Mutations in a minibinder against monkeypox virus profilin

The target is profilin from monkeypox virus.

Target sequence: MAEWHKIIEDISKNNKFEDAAIVDYKTTKNVLAAIPNRTFAKINPGEVIPLITNHNILKPLIGQKFCIVYTNSLMDENTYAMELLTGYAPVSPIVIARTHTALIFLMGKPTTSRRDVYRTCRDHATRVRATGN

Starting binder sequence: VNLEKAGNAFTFEPGEGTVEEKVVRNMSEAVDKFDEIVKYLKSQGVPKSEIRKVKKEWRKRFEKFAKKLGVEKALADFWVDAFEDVLELIINQ

Here is the predicted structure of the unmutated complex.
Amino acid sequence: MAEWHKIIEDISKNNKFEDAAIVDYKTTKNVLAAIPNRTFAKINPGEVIPLITNHNILKPLIGQKFCIVYTNSLMDENTYAMELLTGYAPVSPIVIARTHTALIFLMGKPTTSRRDVYRTCRDHATRVRATGN
Amino acid sequence: VNLEKAGNAFTFEPGEGTVEEKVVRNMSEAVDKFDEIVKYLKSQGVPKSEIRKVKKEWRKRFEKFAKKLGVEKALADFWVDAFEDVLELIINQ
């Protein structure tokens, strides 16, 4: 079992980020860990499936709210990241990074640079991938 | 096929709401329209290099729209770059 709750805890300590969740995509597609009482904690399996199966997805629902994809390398094994914006105010950067078993969702605050959200999310996924997960 | 008409096919409308709400709504609607137009242009045999000229016109028009709303420069640059990235993603589908 990867230490999903520790990743969420580390993210929660950083004031640059607004929301985070880790969701299985291999079996149950349930939330494994999340910041409580936030949008990403509500992600359901029906929202996960299109992210990994529809390579042309543009406006996915994430936590029952539309987002807009502007970069999609999620299923690429070298990059494994998708970049999005919230499709609602406040407009905030989102990154989804894929491990071998899970998707890590990270939302920055509106003022957080896209680069910071991307690096943080992808670096967590890279470390998890190194453990085989 | 009239590429100039494709470049002018979407009208940015402020509508109601905060500045951010106006921007994200128009961005969302523009993305839907651009997707439709790219499918049409590809069905007519228009090469991607020509469709990218339409993309650049849409980027320019979105930038003017954000400027008219008084969006702060750094934030406008972020939204305009993200918008162009979405349009490029659509072209490459």

All structures and outcomes here are computed predictions, and no binding has been measured.

Round 1. V24I changes a valine in the binder's helix 2 that rests against Gly87 and Val91 in a target loop. Against the target, the V24I form is predicted to perform on a par with the starting sequence, which remains the working design. Isoleucine keeps both contacts and reaches target Ile68, apparently to little benefit.

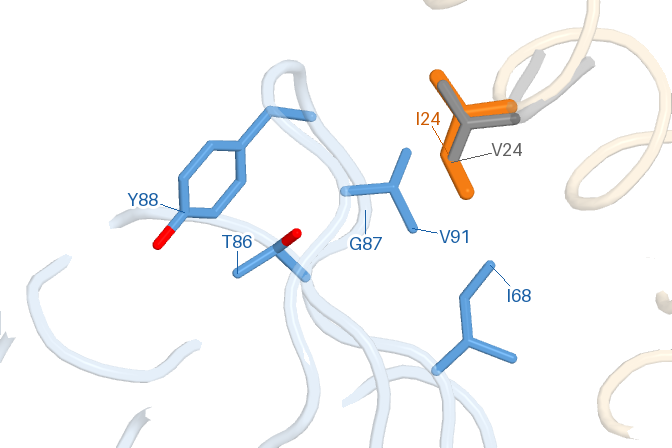
V24I near target Ile68, Gly87 and Val91, with the old side chain gray, the new one orange and target residues blue. Throughout, dashed lines are the polar contacts of just the one model drawn; the text goes by what most predictions agree on, which may be fewer bonds.

Round 2. W79Y/Q93E changes two binder residues: Trp79 in helix 4 lies against target Val91, and terminal Gln93 touches target Asn56 and hydrogen-bonds to its backbone. Carrying both mutations, the modelled complex appears more stable than the working design, and both are kept. Tyr79 still meets Val91, Glu93 touches Asn56 without the hydrogen bond, and binder Ala82 loses contact with target Leu85. These contacts do not explain the gain, and neither mutation can be credited alone.

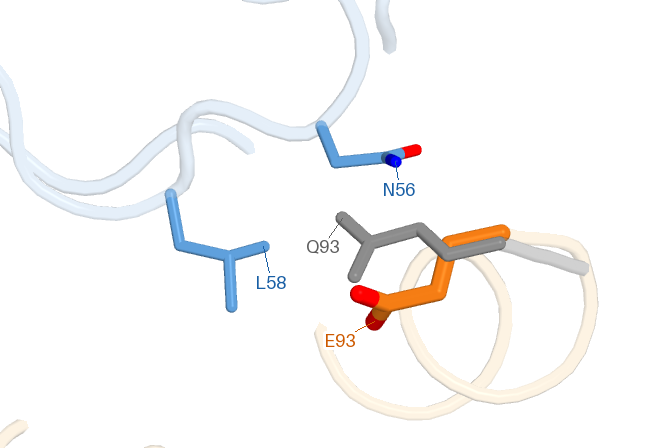
Q93E beside target Asn56 and Leu58.

Round 3. F78E replaces a helix 4 phenylalanine that leans on Arg114 in a target helix. The prediction places F78E above the working design, so it is carried forward. Glu78 only grazes Arg114, but a negative charge probably suits this positively charged neighbor better than an aromatic ring does.

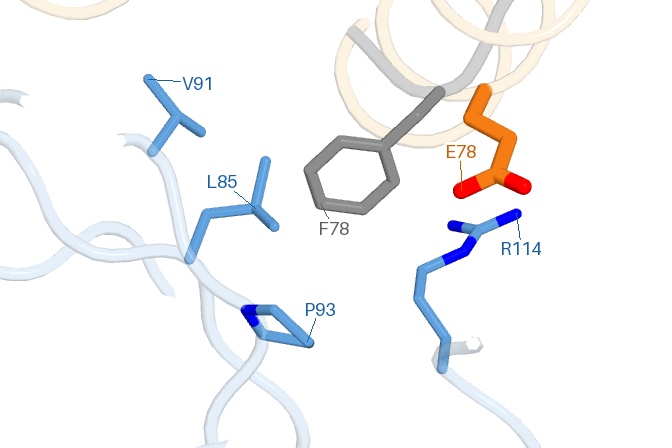
F78E with target Leu85, Val91, Pro93 and Arg114.

Round 4. A82I enlarges a helix 4 alanine that now touches the target strand residues Tyr70 and Leu85. The A82I form is predicted to perform far better than the working design and takes its place. Ile82 keeps both contacts and extends to target Arg114. Binder Glu78 also settles against that arginine, and binder Glu20 against target Val91. The branched hydrocarbon likely fills space that alanine leaves empty, burying more nonpolar surface.

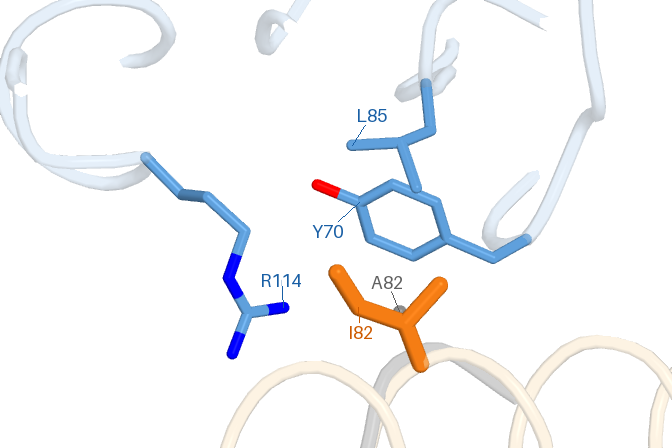
A82I with target Tyr70, Leu85 and Arg114.

Round 5. E78W replaces the binder glutamate, which now forms a salt bridge with target Arg114. With this mutation, the modelled complex appears less stable than the working design, so Glu78 stays. Tryptophan touches target Leu85, Val91 and Arg114, and binder Asp85 picks up a salt bridge to the arginine, while binder Glu20 loses its hydrogen bond to the Val91 backbone. Broader nonpolar contact seems a poor trade for the charge at position 78.

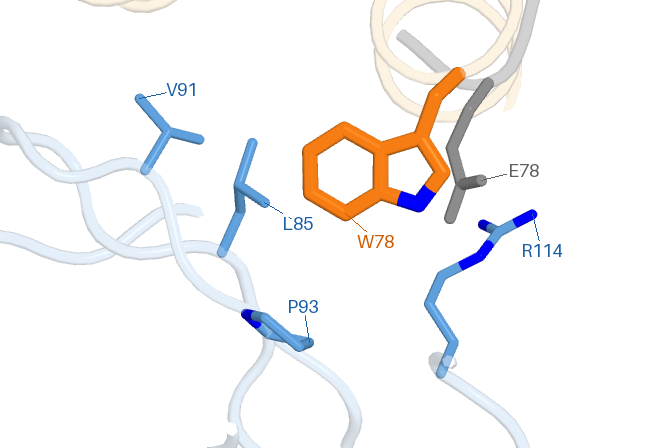
E78W with target Leu85, Val91, Pro93 and Arg114.

Round 6. E78F returns phenylalanine to the same binder position, in place of the glutamate paired with target Arg114. The calculation puts E78F below the working design, and it is dropped. The ring meets target Leu85 and Arg114, binder Glu20 gains target Ala89, and binder Met27 loses Leu85. Neither aromatic residue can form the salt bridge, which suggests that charge matters more than bulk here.

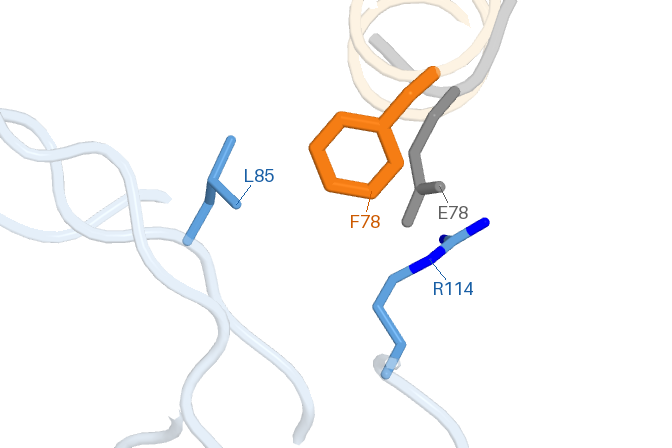
E78F beside target Leu85 and Arg114.

Round 7. V24F puts an aromatic ring where the binder's valine sits against target Gly87, Tyr88 and Val91. The V24F form is predicted to perform far worse than the working design, and valine stays. The binder cannot be placed reliably on the target, so no new contacts can be trusted. The rigid ring is probably too large for the space beside this loop.

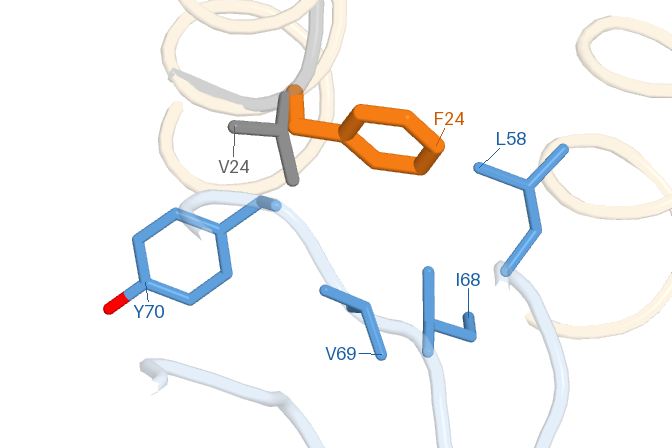
V24F with target Leu58, Ile68, Val69 and Tyr70, the old binder overlaid on the new pose.

Round 8. V24I is tried again, now in a binder whose Val24 touches target Gly87, Tyr88 and Val91. Carrying V24I, the modelled complex appears slightly more stable than the working design, and the mutation is kept. Ile24 adds target Thr86 to those contacts, and binder Ser28 gains a backbone hydrogen bond with target Lys59. An extra methylene seems to fit where a ring does not, though round 1 suggests that its small benefit depends on the surrounding sequence.

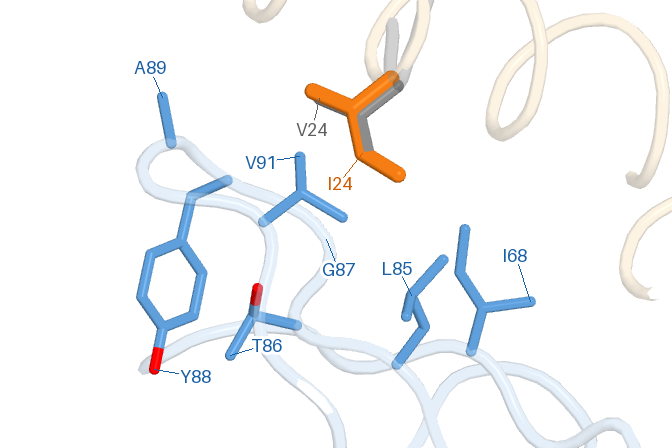
V24I with target Thr86, Gly87, Tyr88, Val91 and their neighbors.

Round 9. D35M replaces a helix 2 aspartate that touches Leu58 in a target loop. The prediction places D35M far below the working design, so it is set aside. Methionine still meets Leu58, but binder Met27 and Asp85 lose target Leu85 and Tyr70, respectively, and binder Ser28 loses its backbone hydrogen bond. The longer side chain may nudge the binder out of position, even though methionine and leucine are chemically well matched.

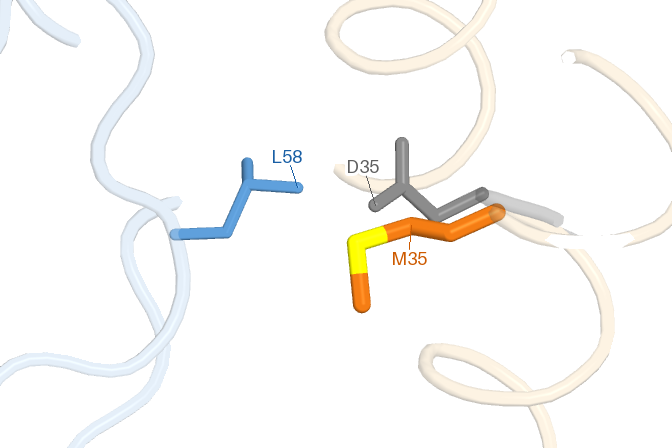
D35M beside target Leu58.

Round 10. E21Q/V86A alters binder Glu21 in helix 2, which just brushes target Ala89, and binder Val86 in helix 4, which rests on target Ile68 and Tyr70. The double mutant is predicted to perform worse than the working design, and neither mutation is kept. Gln21 remains peripheral, while Ala86 retains only Tyr70. Binder Ile24 and Val31 gain nonpolar contacts, but Ser28 loses its backbone hydrogen bond. Shrinking Val86 is the likelier cause, although it is not tested alone.

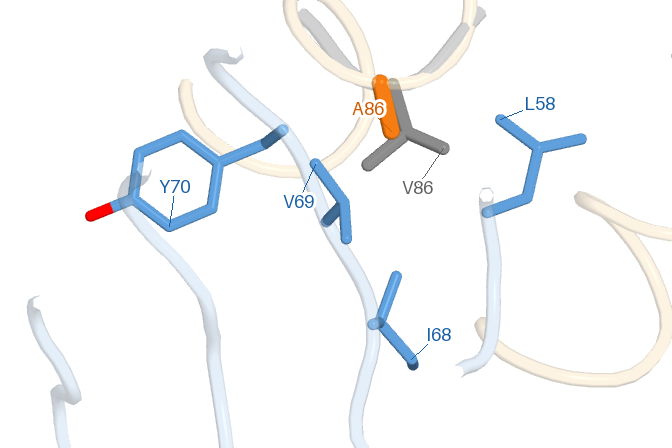
V86A with target Leu58, Ile68, Val69 and Tyr70.

Round 11. D85I changes a helix 4 aspartate lying against target Tyr70. With D85I, the modelled complex appears far less stable than the working design, so aspartate stays. Isoleucine also touches Tyr70, but binder Ile24 and Met27 lose target Thr86 and Leu85, respectively, and binder Ser28 loses its backbone hydrogen bond. This position may prefer an acidic or polar group despite its aromatic neighbor.

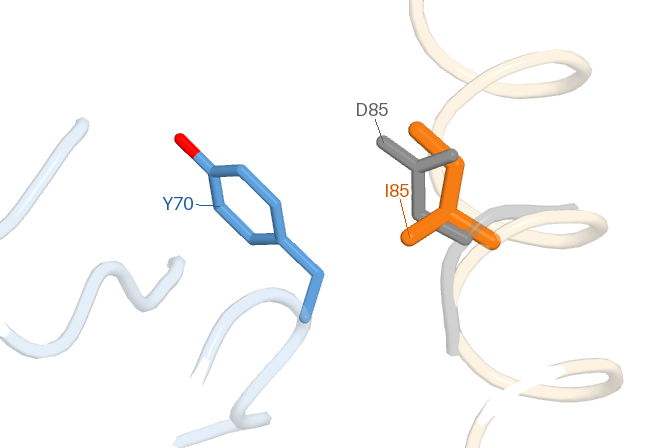
D85I beside target Tyr70.

Round 12. Y79L exchanges the binder tyrosine that contacts target Val91 for a smaller aliphatic residue. The calculation puts Y79L about level with the working design, which keeps Tyr79. Leucine only skims target Leu85 and Val91, so a ring seems dispensable here. The contacts lost in round 11 disappear here too, a warning that those losses alone cannot explain a large decline.

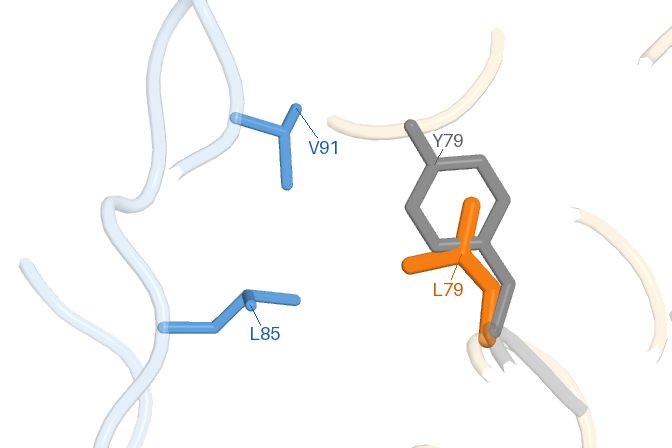
Y79L beside target Leu85 and Val91.

Round 13. M27F/V86A changes binder Met27 in helix 2, which lies on target Ile68 and Leu85, and binder Val86, which lies on target Ile68 and Tyr70. This form is predicted to perform far worse than the working design and is discarded. The binder sits differently on the target, with Phe27 on Ile68 and Ala86 in faint contact with Leu85 and Val91. The pair probably disrupts the fit over the target's strands, but their separate effects are unknown.

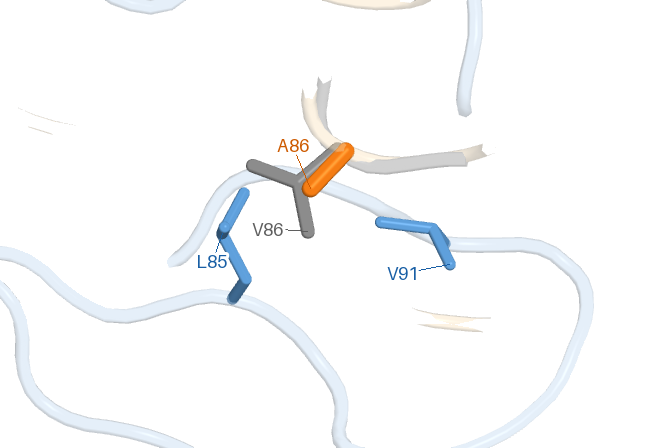
V86A with target Leu85 and Val91, the old binder overlaid on the new pose.

Round 14. D35A shortens the binder aspartate that touches target Leu58. Carrying D35A, the modelled complex appears about as stable as the working design, which stays unchanged. Ala35 makes no consistent target contact, while binder Val31 reaches Leu58 and binder Ile24 loses target Thr86. Read alongside round 9, this suggests that position 35 can spare its charge but has trouble accommodating a long side chain.

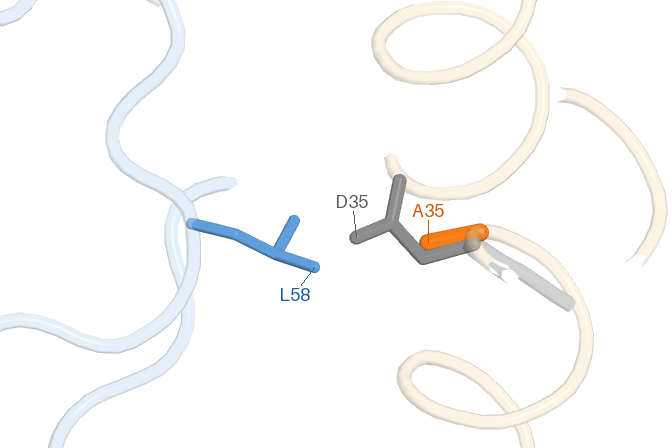
D35A beside target Leu58.

Round 15. D32Y replaces the helix 2 aspartate that forms a salt bridge with Lys59 in a target loop. The prediction places D32Y far below the working design, and Asp32 stays. No dependable arrangement of the complex emerges. Losing the charge pair is a plausible cause, though tyrosine's bulk may contribute.

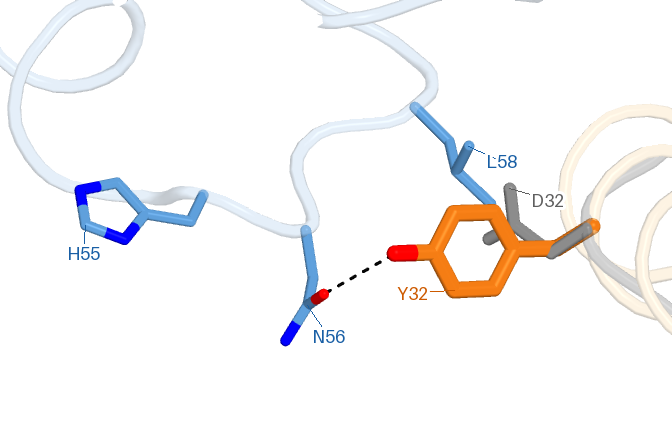
D32Y with target His55, Asn56 and Leu58, the old binder overlaid on the new pose.

Round 16. I90M changes a helix 4 isoleucine resting on target Leu58. The I90M form is predicted to perform far worse than the working design and is not kept. Met90 still touches Leu58, binder Ile24 trades target Thr86 for Ile68, binder Met27 loses target Leu85, and binder Ser28 loses its backbone hydrogen bond. Compact, branched isoleucine may seat this end of the helix better than flexible methionine.

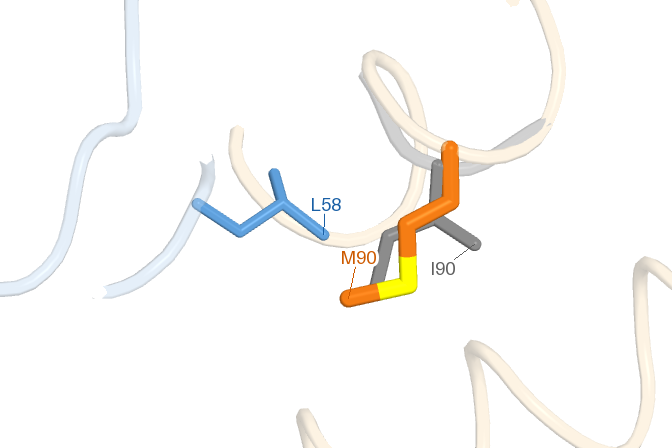
I90M beside target Leu58.

The best design overall is the one from round 8. It carries V24I/F78E/W79Y/A82I/Q93E, has a confidently modelled interface, and is predicted to perform far better than the start.

Final binder sequence: VNLEKAGNAFTFEPGEGTVEEKVIRNMSEAVDKFDEIVKYLKSQGVPKSEIRKVKKEWRKRFEKFAKKLGVEKALADEYVDIFEDVLELIINE

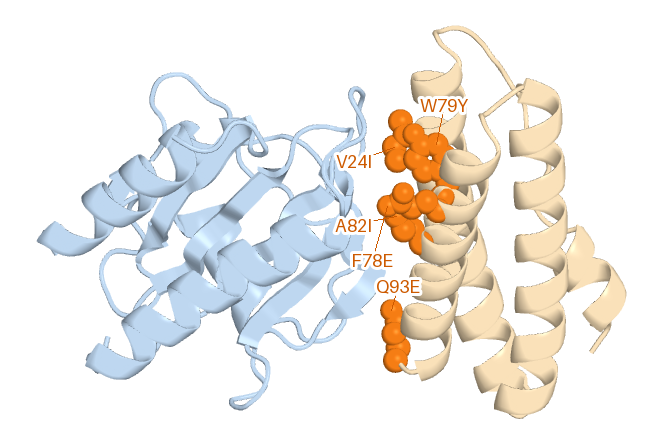
The whole final complex, with the target pale blue, the binder pale orange and side chains that differ from the start as orange spheres.

The predictions favor a binder that covers the target's nonpolar surface with closely fitting, medium-sized side chains. Binder Met27, Ile82 and Val86 cover the strand patch of target Ile68, Tyr70 and Leu85, with isoleucine at 82 giving the largest predicted gain. Binder Leu89 lies on target Val69 and Tyr70, and Ile90 on target Leu58. Binder position 24 suits valine or isoleucine against the target loop around Gly87.

Around this patch, the predictions favor acidic binder residues: Asp32 paired with target Lys59, Glu78 paired with target Arg114, and Asp85 beside target Tyr70. Binder Glu20 and Ser28 supply hydrogen bonds, although neither is varied. Binder position 79 tolerates leucine, and position 35 alanine. The changes to avoid are aromatic rings at 24, 32 and 78, methionine at 35 or 90, isoleucine at 85 and, on the evidence of paired mutations only, alanine at 86 and phenylalanine at 27.